An arginine projects from a helix of the target, with an isoleucine and two leucines nearby. The target is a bacterial methanolan biosynthesis EpsI domain-containing protein, paired here with a helical minibinder. Nothing is measured in a lab: every structure and outcome is a computed prediction.

Target: MLLTSVLVHFLSYDKYYEAEAGIRAVKNIPLEFGQWQGKDITLDERIYKILETRSIINRAYRGKNGQEVLLSIVYYPETKVDFHSPEGCLAGRGIQISKSAQTINLTYNKNKVKINLNRLIRQHGGSNELIYYFYKAGDFFGKNYIRMRLNLALNKFGRKERNGSLIRVSSPVFGKDYKSASIILTGFIEDLYPYLYKYL

Starting binder: MPWNEKLREDIKEMIKVYREEGDEYAEPIAGFLRFFGFSDEVIREFFDYARNTPDDPEKEAEFLEWLRRNHQQ

The two are predicted to dock like this:
């Protein structure tokens, strides 16, 4: 009885403090890093209610040569939140979305890092957008939501990171040049990665 | 939680995780299956299947259908 009550209290306490830690964590992602200069984008209050978290950044970054990258980071508090896939939120009348898997390779502290991520192509009229998104939980970086949640549950009792994040980056595609957009997004993620690793 | 396509795909992914990572993930997976409403008996059958049945789409479909039928227990 006493051990059961302590366990229930511990689990409730974790939920409460994960939400506050997430707000602090996403605020540490810098507006300027490498070649990138960013600005926060104001979100409609309804977005916070739909996502069931206030630990969100939404930013437009500009590179030295005029490259544009939109960054969204949504901090997921532990478990039980129904998943809203980015492709479901991005779809609409006259908008076409195709989805595939992508592995990107980057370097961090002279080590090779692989990230398995979701690749979306969003088409509306004559405009195309390349979107990469992935989840993070502790040392896990990957495309699959349930794997992220399993990693959160695995680490709960080890006092490791108990938060999950959805990271989305996007870039316009000019003249069907998906390769250039892919290079931009991969480079942006490589420049961002130390801060995801350190603060999320 | 009602059975739907999302739950079916999550269960398929948990089978893959268990086959790839082994017993390290057993407790987290069991916790998820309990949350979804599966009995301990059905959860044991999940691990027996994942451990002992080769990766075969037809066998997986049969097992997932068995899980669906037992979901309301």
């Amino acid at each position: 009885m006493l051990l059961t009550s302590v366990l229930v209290h511990f689990l409730s306490y974790d939920k409460y403090y994960e939400a506050e830690a997430g707000i602090r964590a996403v605020k540490n992602i810098p507006l300027e890093f490498g070649q990138w200069q960013g600005k926060d984008i104001t979100l409609d209050e309804r977005i916070y209610k739909i996502l069931e978290t206030r630990s969100i950044i939404n930013r437009a970054y500009r590179g030295k040569n005029g490259q544009e990258v939109l960054l969204s980071i949504v901090y997921y508090p532990e478990t039980k939140v129904d998943f809203h896939s980015p492709e479901g939120c991005l779809a609409g009348r006259g908008i076409q979305i195709s989805k595939s898997a992508q592995t990107i390779n980057l370097t961090y502290n002279k080590n090779k890092v692989k990230i398995n991520l979701n690749r979306l192509i969003r088409q509306h009229g004559g405009s195309n957008e390349l979107i990469y998104y992935f989840y993070k939980a502790g040392d896990f970086f990957g495309k699959n939501y349930i794997r992220m949640r399993l990693n959160l549950a695995l680490n709960k009792f080890g006092r490791k990171e108990r938060n999950g994040s959805l990271i989305r980056v996007s870039s316009p595609v000019f003249g069907k040049d998906y390769k250039s957009a892919s290079i931009i997004l991969t480079g942006f993620i490589e420049d961002l990665y130390p801060y995801l690793y350190k603060y999320l | 939680m009602p059975w739907n396509e999302k739950l079916r795909e999550d269960i398929k992914e948990m089978i893959k995780v268990y086959r790839e990572e082994g017993d390290e993930y057993a407790e987290p997976i069991a916790g998820f299956l309990r949350f979804f409403g599966f009995s301990d008996e059905v959860i044991r059958e999940f691990f027996d299947y994942a451990r002992n049945t080769p990766d075969d789409p037809e066998k997986e479909a049969e097992f997932l259908e068995w899980l669906r039928r037992n979901h309301q227990q």

All mutations are in the binder, which has 73 residues, so higher numbers always belong to the target. Each round starts from the current lead, the best design so far.

## Round 1

Problem: The first helix gets methionine in place of Leu7 and valine in place of Ile11. Neither original steadily touches the target. Predict which way affinity shifts.

Solution: Upward; affinity likely rises, and this becomes the current lead. Neither new residue makes steady contact, but Met1 and Phe35 now meet target Phe83, and Met14 meets Ile146. The effect is probably indirect.

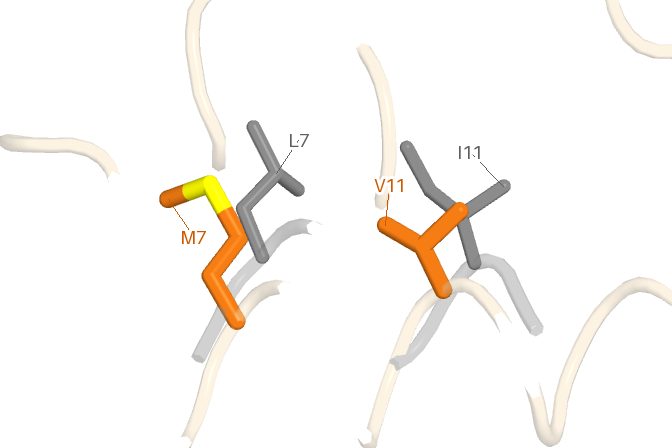
Positions 7 and 11 change to methionine and valine, with old side chains gray, new ones orange, and no target residue (blue in later close-ups) near enough to draw. Only one of the repeated predictions is pictured each time, with dashes for its possible hydrogen bonds; some don't hold up in repeat predictions, and the text doesn't count them.

## Round 2

Problem: The first helix gets methionine in place of Asp10, which touches Ile146, and isoleucine in place of Glu13, which lies against Asn144, Ile146 and Arg147 and salt-bridges that arginine. Does this reduce predicted affinity?

Solution: Yes, sharply. The model cannot place the variant with confidence. Losing two acids near a positive arginine is a plausible cause.

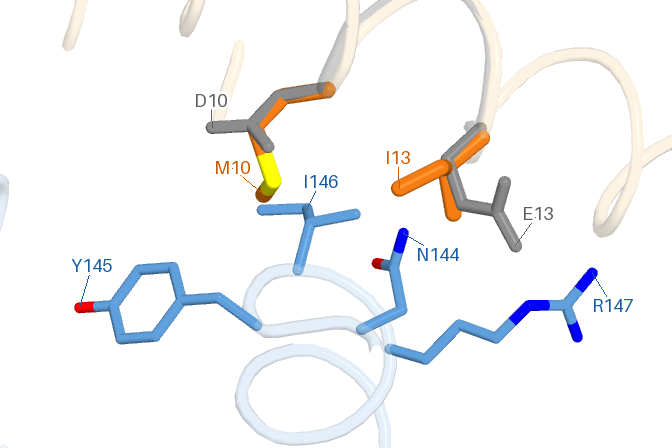
Ile13 and Met10, overlaid on the earlier pose, near Asn144, Ile146 and Arg147.

## Round 3

Problem: Take lysine in place of the salt-bridging Glu13, and tyrosine in place of second-helix Phe36, which grazes Phe83 and Ile146. Indicate whether this raises, lowers or preserves predicted binding.

Solution: It lowers it greatly, leaving no reliable pose. Lysine would be expected to repel Arg147, though Tyr36 may contribute.

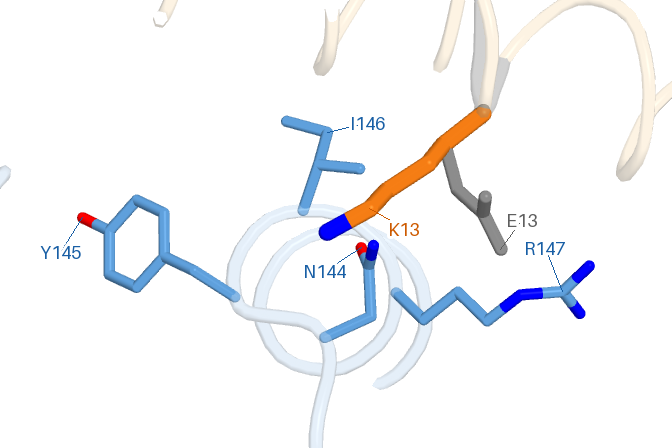
Lys13, overlaid on the earlier pose, near Asn144, Ile146 and Arg147.

## Round 4

Problem: Take lysine in place of Asp10 (against Ile146), glutamine in place of Glu13 (paired with Arg147) and alanine in place of second-helix Glu24 (against Leu154). Is modelled binding up, down or flat?

Solution: Far down, with placement again uncertain. Glutamine keeps glutamate's shape without its charge, hinting that charge matters, but three acids disappear together.

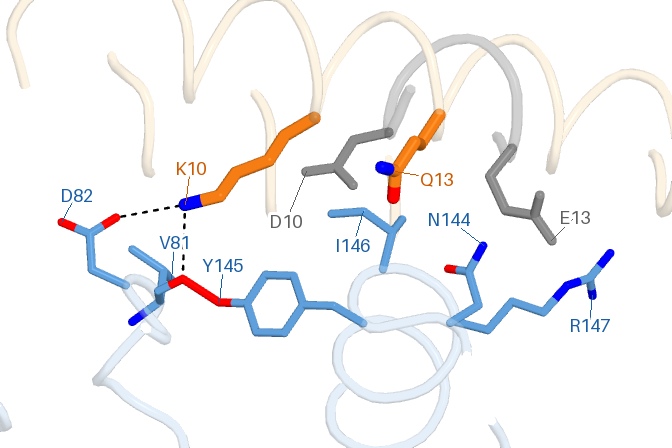
Gln13 and Lys10 near Asp82, Ile146 and Arg147.

## Round 5

Problem: Take tyrosine in place of Glu13, Arg147's partner, and phenylalanine in place of neighboring Met14, which touches Ile146. Predict the direction of affinity.

Solution: Downward; affinity likely drops steeply. The binder adopts another pose, with both rings on Ile146 and Tyr13 also on Tyr145. Aromatic bulk apparently cannot replace the salt bridge.

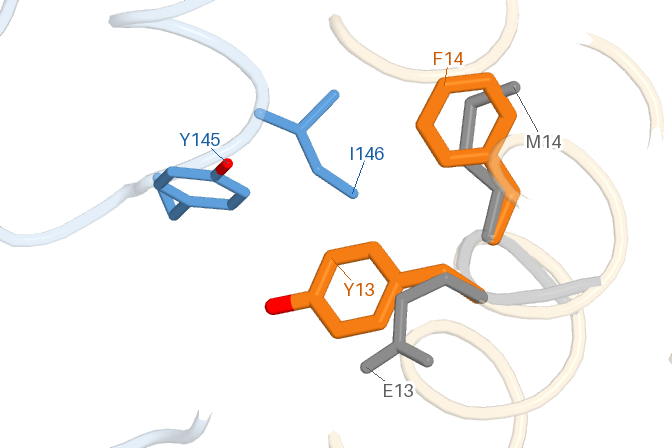
Tyr13 and Phe14 beside Tyr145 and Ile146, with the old binder overlaid on the new pose.

## Round 6

Problem: Take leucine in place of terminal Met1 (against Phe83), and serine in place of both first-helix Glu20 (salt-bridged to Arg147) and Glu24 (against Leu154). Does this reduce predicted affinity?

Solution: Yes. Leu1 loses steady contact, and the serines only brush their partners, probably being too short. A second salt bridge to Arg147 is among the losses.

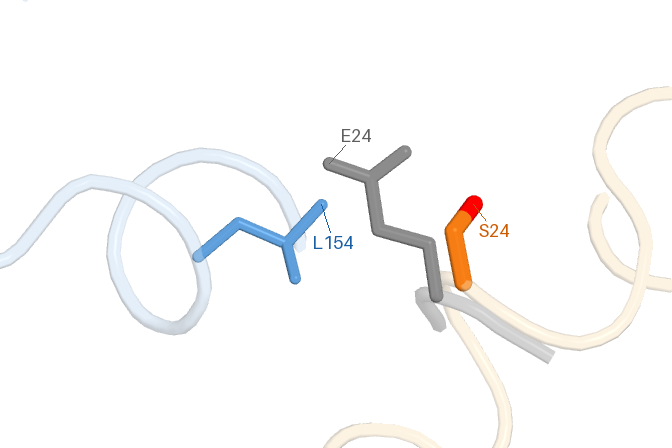
Serine in place of Glu24, beside Leu154.

## Round 7

Problem: The second helix gets arginine in place of Tyr25 (against Leu150 and Leu154) and valine in place of Phe32 (against Ile146, Arg149 and Leu150). Is predicted binding raised, lowered or preserved?

Solution: Lowered, by a wide margin. Arg25 keeps only Leu154, Val32 keeps only Arg149, and several Phe83 contacts vanish. Removing both rings probably leaves the hydrophobic Leu150 poorly covered.

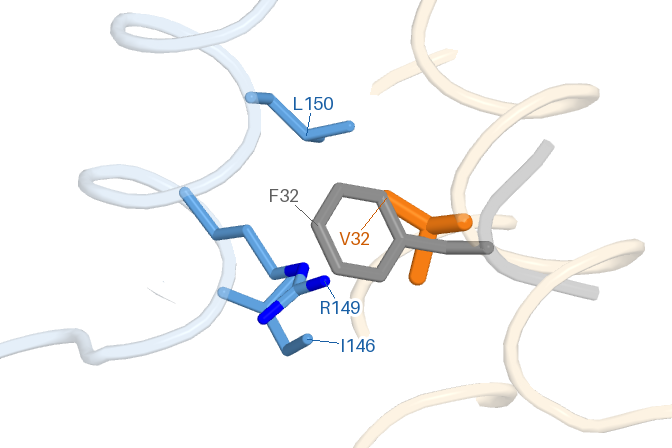
Valine in place of Phe32, near Ile146, Arg149 and Leu150.

## Round 8

Problem: Take histidine in place of Met14 (against Ile146) and isoleucine in place of second-helix Phe35 (against Phe83). Is modelled binding up, down or flat?

Solution: Down. His14 reaches Ile146 and Leu150, but Ile35 only skims Val81, and Phe32 leaves Ile146. Polar histidine may suit this greasy patch poorly, or the lost ring may matter.

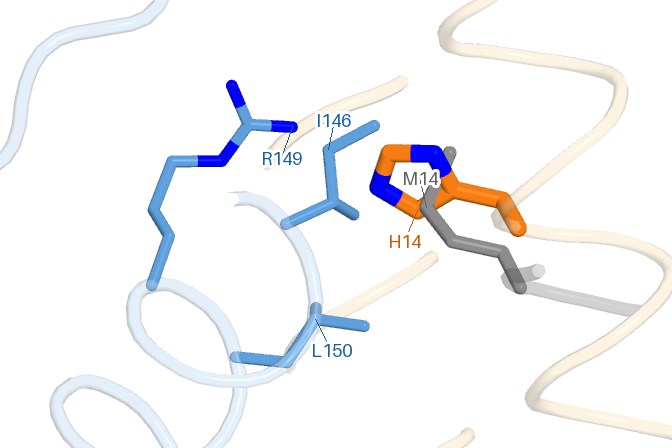
Histidine in place of Met14, near Ile146, Arg149 and Leu150.

## Round 9

Problem: Take phenylalanine in place of Asp10 (against Ile146) and alanine in place of second-helix Pro28 (against Ala153 and Leu154). Predict the direction of affinity.

Solution: Downward; affinity likely drops. Phe10 meets Phe83 and Ile146, while Ala28 makes only glancing contact. Met14 and Phe32 lose Ile146, and Ile29 loses Leu150, suggesting that the new ring displaces useful packing.

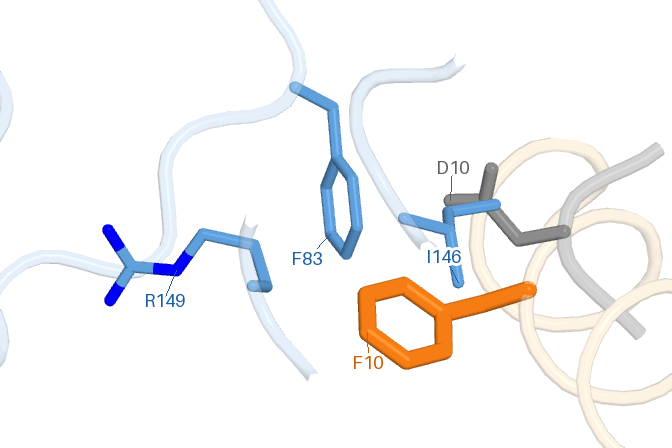
Phenylalanine in place of Asp10, near Phe83, Ile146 and Arg149.

## Round 10

Problem: Take proline in place of Met1, glutamate in place of Pro2 and arginine in place of first-helix Lys12. Only Met1 steadily touches the target, at Phe83. Does this reduce predicted affinity?

Solution: No, it stays about the same, and the current lead stands. None of the new residues makes steady contact, so Met1's seems dispensable.

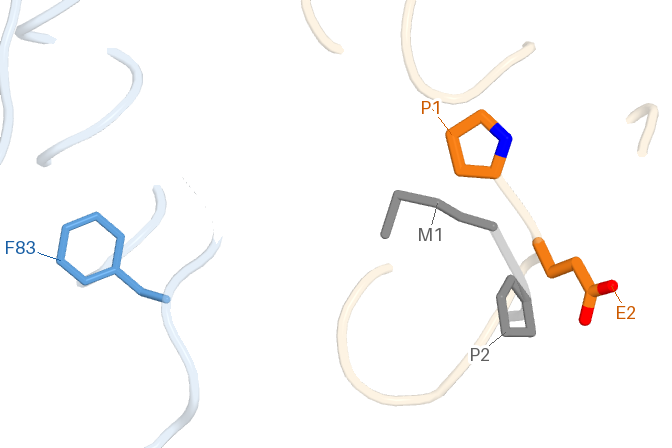
Pro1 and Glu2 near Phe83.

## Round 11

Problem: Take isoleucine in place of Phe32 (against Ile146, Arg149 and Leu150) and asparagine in place of Phe36 (grazing Phe83 and Ile146). Is predicted binding raised, lowered or preserved?

Solution: Lowered. Ile32 holds only Leu150, Asn36 has no steady partner, and Phe35 leaves Phe83. Like valine, isoleucine seems too small to span the ring's footprint.

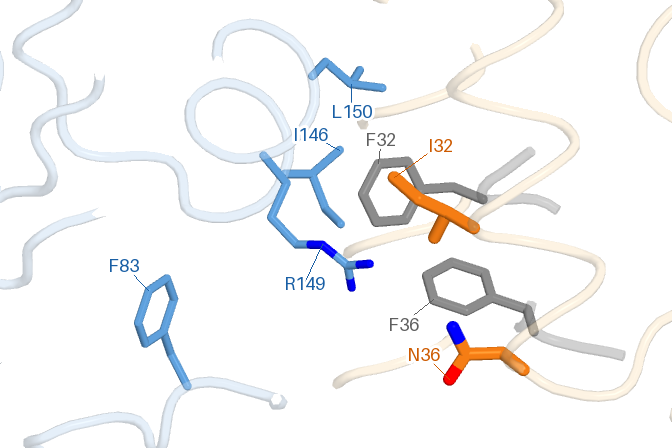
Ile32 and Asn36 near Phe83, Ile146, Arg149 and Leu150.

## Round 12

Problem: Take proline in place of both Met1 (against Phe83) and second-helix Glu27 (no steady contact). Is modelled binding up, down or flat?

Solution: Up, and both prolines join the current lead. Pro1 rests on Phe83, Asn4 and Lys6 hydrogen-bond to the backbone of Phe83 and Asp82 respectively, and Lys6 meets His84. Pro1 accompanied no gain in round 10, so Pro27 may help by shaping the binder, although it has no steady partner.

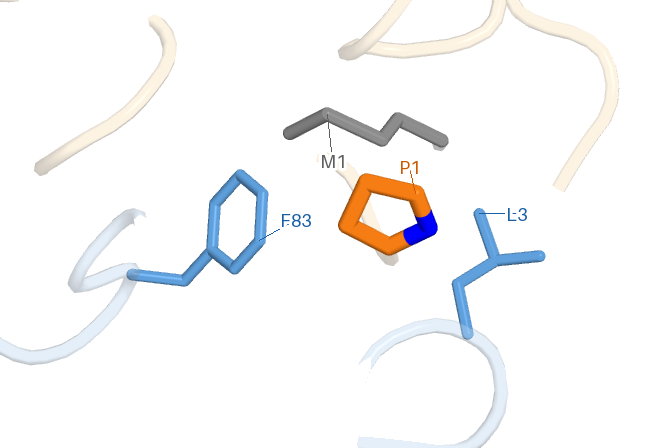
Proline in place of Met1, near the target's Leu3 and Phe83.

## Round 13

Problem: The second helix gets tryptophan in place of Glu24 (against Leu154) and valine in place of Ile29 (against Leu150). Predict the direction of affinity.

Solution: Downward; affinity likely drops heavily. Both keep their partners, yet the binder's N-terminal end loses Pro1's contact and both backbone hydrogen bonds. The local contacts do not explain this.

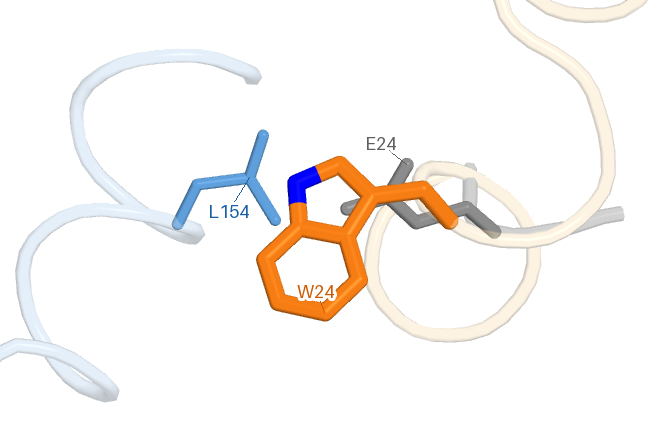
Tryptophan in place of Glu24, beside Leu154.

## Round 14

Problem: The first helix gets arginine in place of Lys6 (along Asp82 to Ser85, and Tyr145), threonine in place of Val17 (against Arg147 and Leu150) and aspartate in place of Glu20 (salt-bridged to Arg147). Does this reduce predicted affinity?

Solution: Yes. Asp20 keeps the salt bridge, but Arg6 disengages and Thr17 retains only Leu150. Threonine's hydroxyl may fit poorly where valine offered a methyl group.

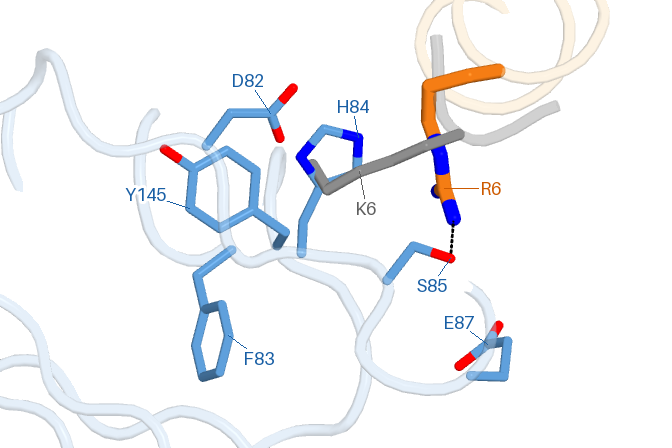
Arginine in place of Lys6, near Asp82 to Ser85 and Tyr145.

## Round 15

Problem: Take threonine in place of Lys6, which lines the Asp82 to Ser85 stretch, and glutamate in place of third-helix Asp40, which lacks steady contact. Is predicted binding raised, lowered or preserved?

Solution: Roughly preserved, and the current lead stays. Neither new residue engages the target, and several Phe83 contacts go, so that stretch appears to contribute little.

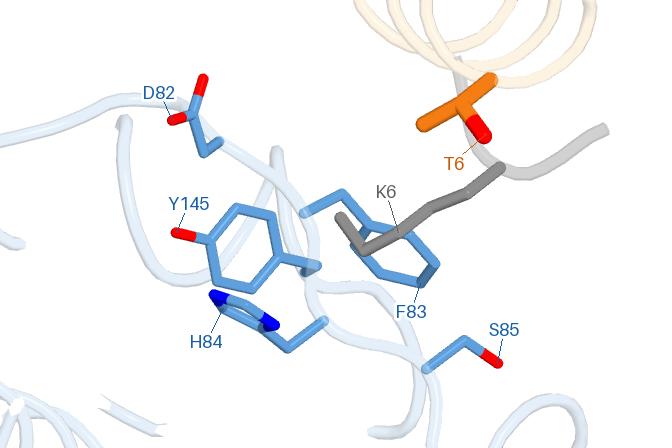
Threonine in place of Lys6, near Asp82 to Ser85 and Tyr145.

## Round 16

Problem: Take threonine in place of Lys6 (along Asp82 to Ser85), phenylalanine in place of Tyr25 (against Leu150 and Leu154) and glutamine in place of the tail's His71 (no steady contact). Is modelled binding up, down or flat?

Solution: Up, and all three are kept. Thr6 touches His84, Asp10 hydrogen-bonds to it, and Met14 adds Leu150. Phe25 covers Leu150, Asn151 and Leu154, while Gln71 has no steady partner. Thr6 brought no gain in round 15, so the more hydrophobic ring is a plausible contributor, though it is never tested alone.

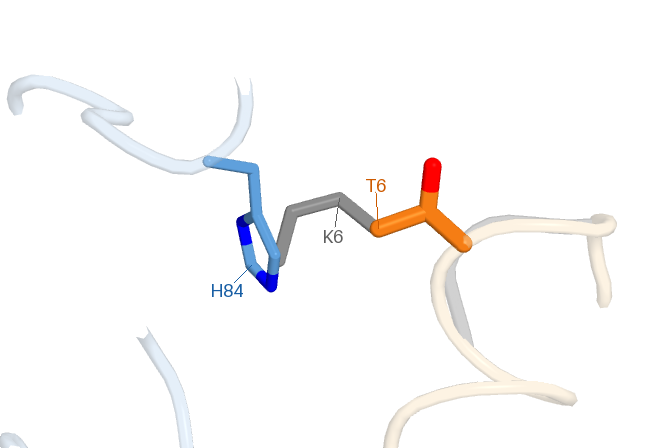
Threonine in place of Lys6, beside His84, with the old binder overlaid on the new pose.

## What the target wants

The best design combines rounds 1, 12 and 16. It has a confidently modelled interface and is predicted to bind far better than the start.

Final binder: PPWNETMREDVKEMIKVYREEGDEFAPPIAGFLRFFGFSDEVIREFFDYARNTPDDPEKEAEFLEWLRRNQQQ

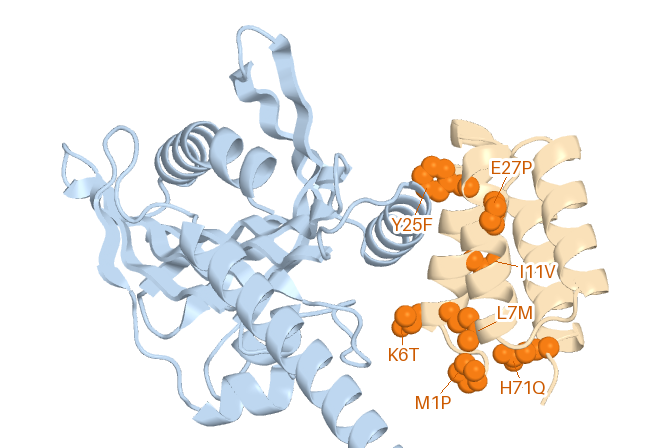
The final complex, with the target pale blue, the binder pale orange and side chains changed from the start as orange spheres.

The predictions favor acids at binder positions 13 and 20, paired with target Arg147. Every variant lacking Glu13 fares far worse, though each carries other mutations too. They also favor hydrophobic cover for the target's Ile146, Leu150 and Leu154, from binder Met14, Val17 and Ile29 and aromatic rings at 25 and 32. At the edges, binder Asp10 hydrogen-bonds to target His84 and Glu24 lies against Leu154, while contacts with target Phe83 seem optional.

The predictions argue against neutralizing or reversing the acids, shrinking Phe32, putting polar groups into the hydrophobic patch, or adding bulky rings at 10 or 24.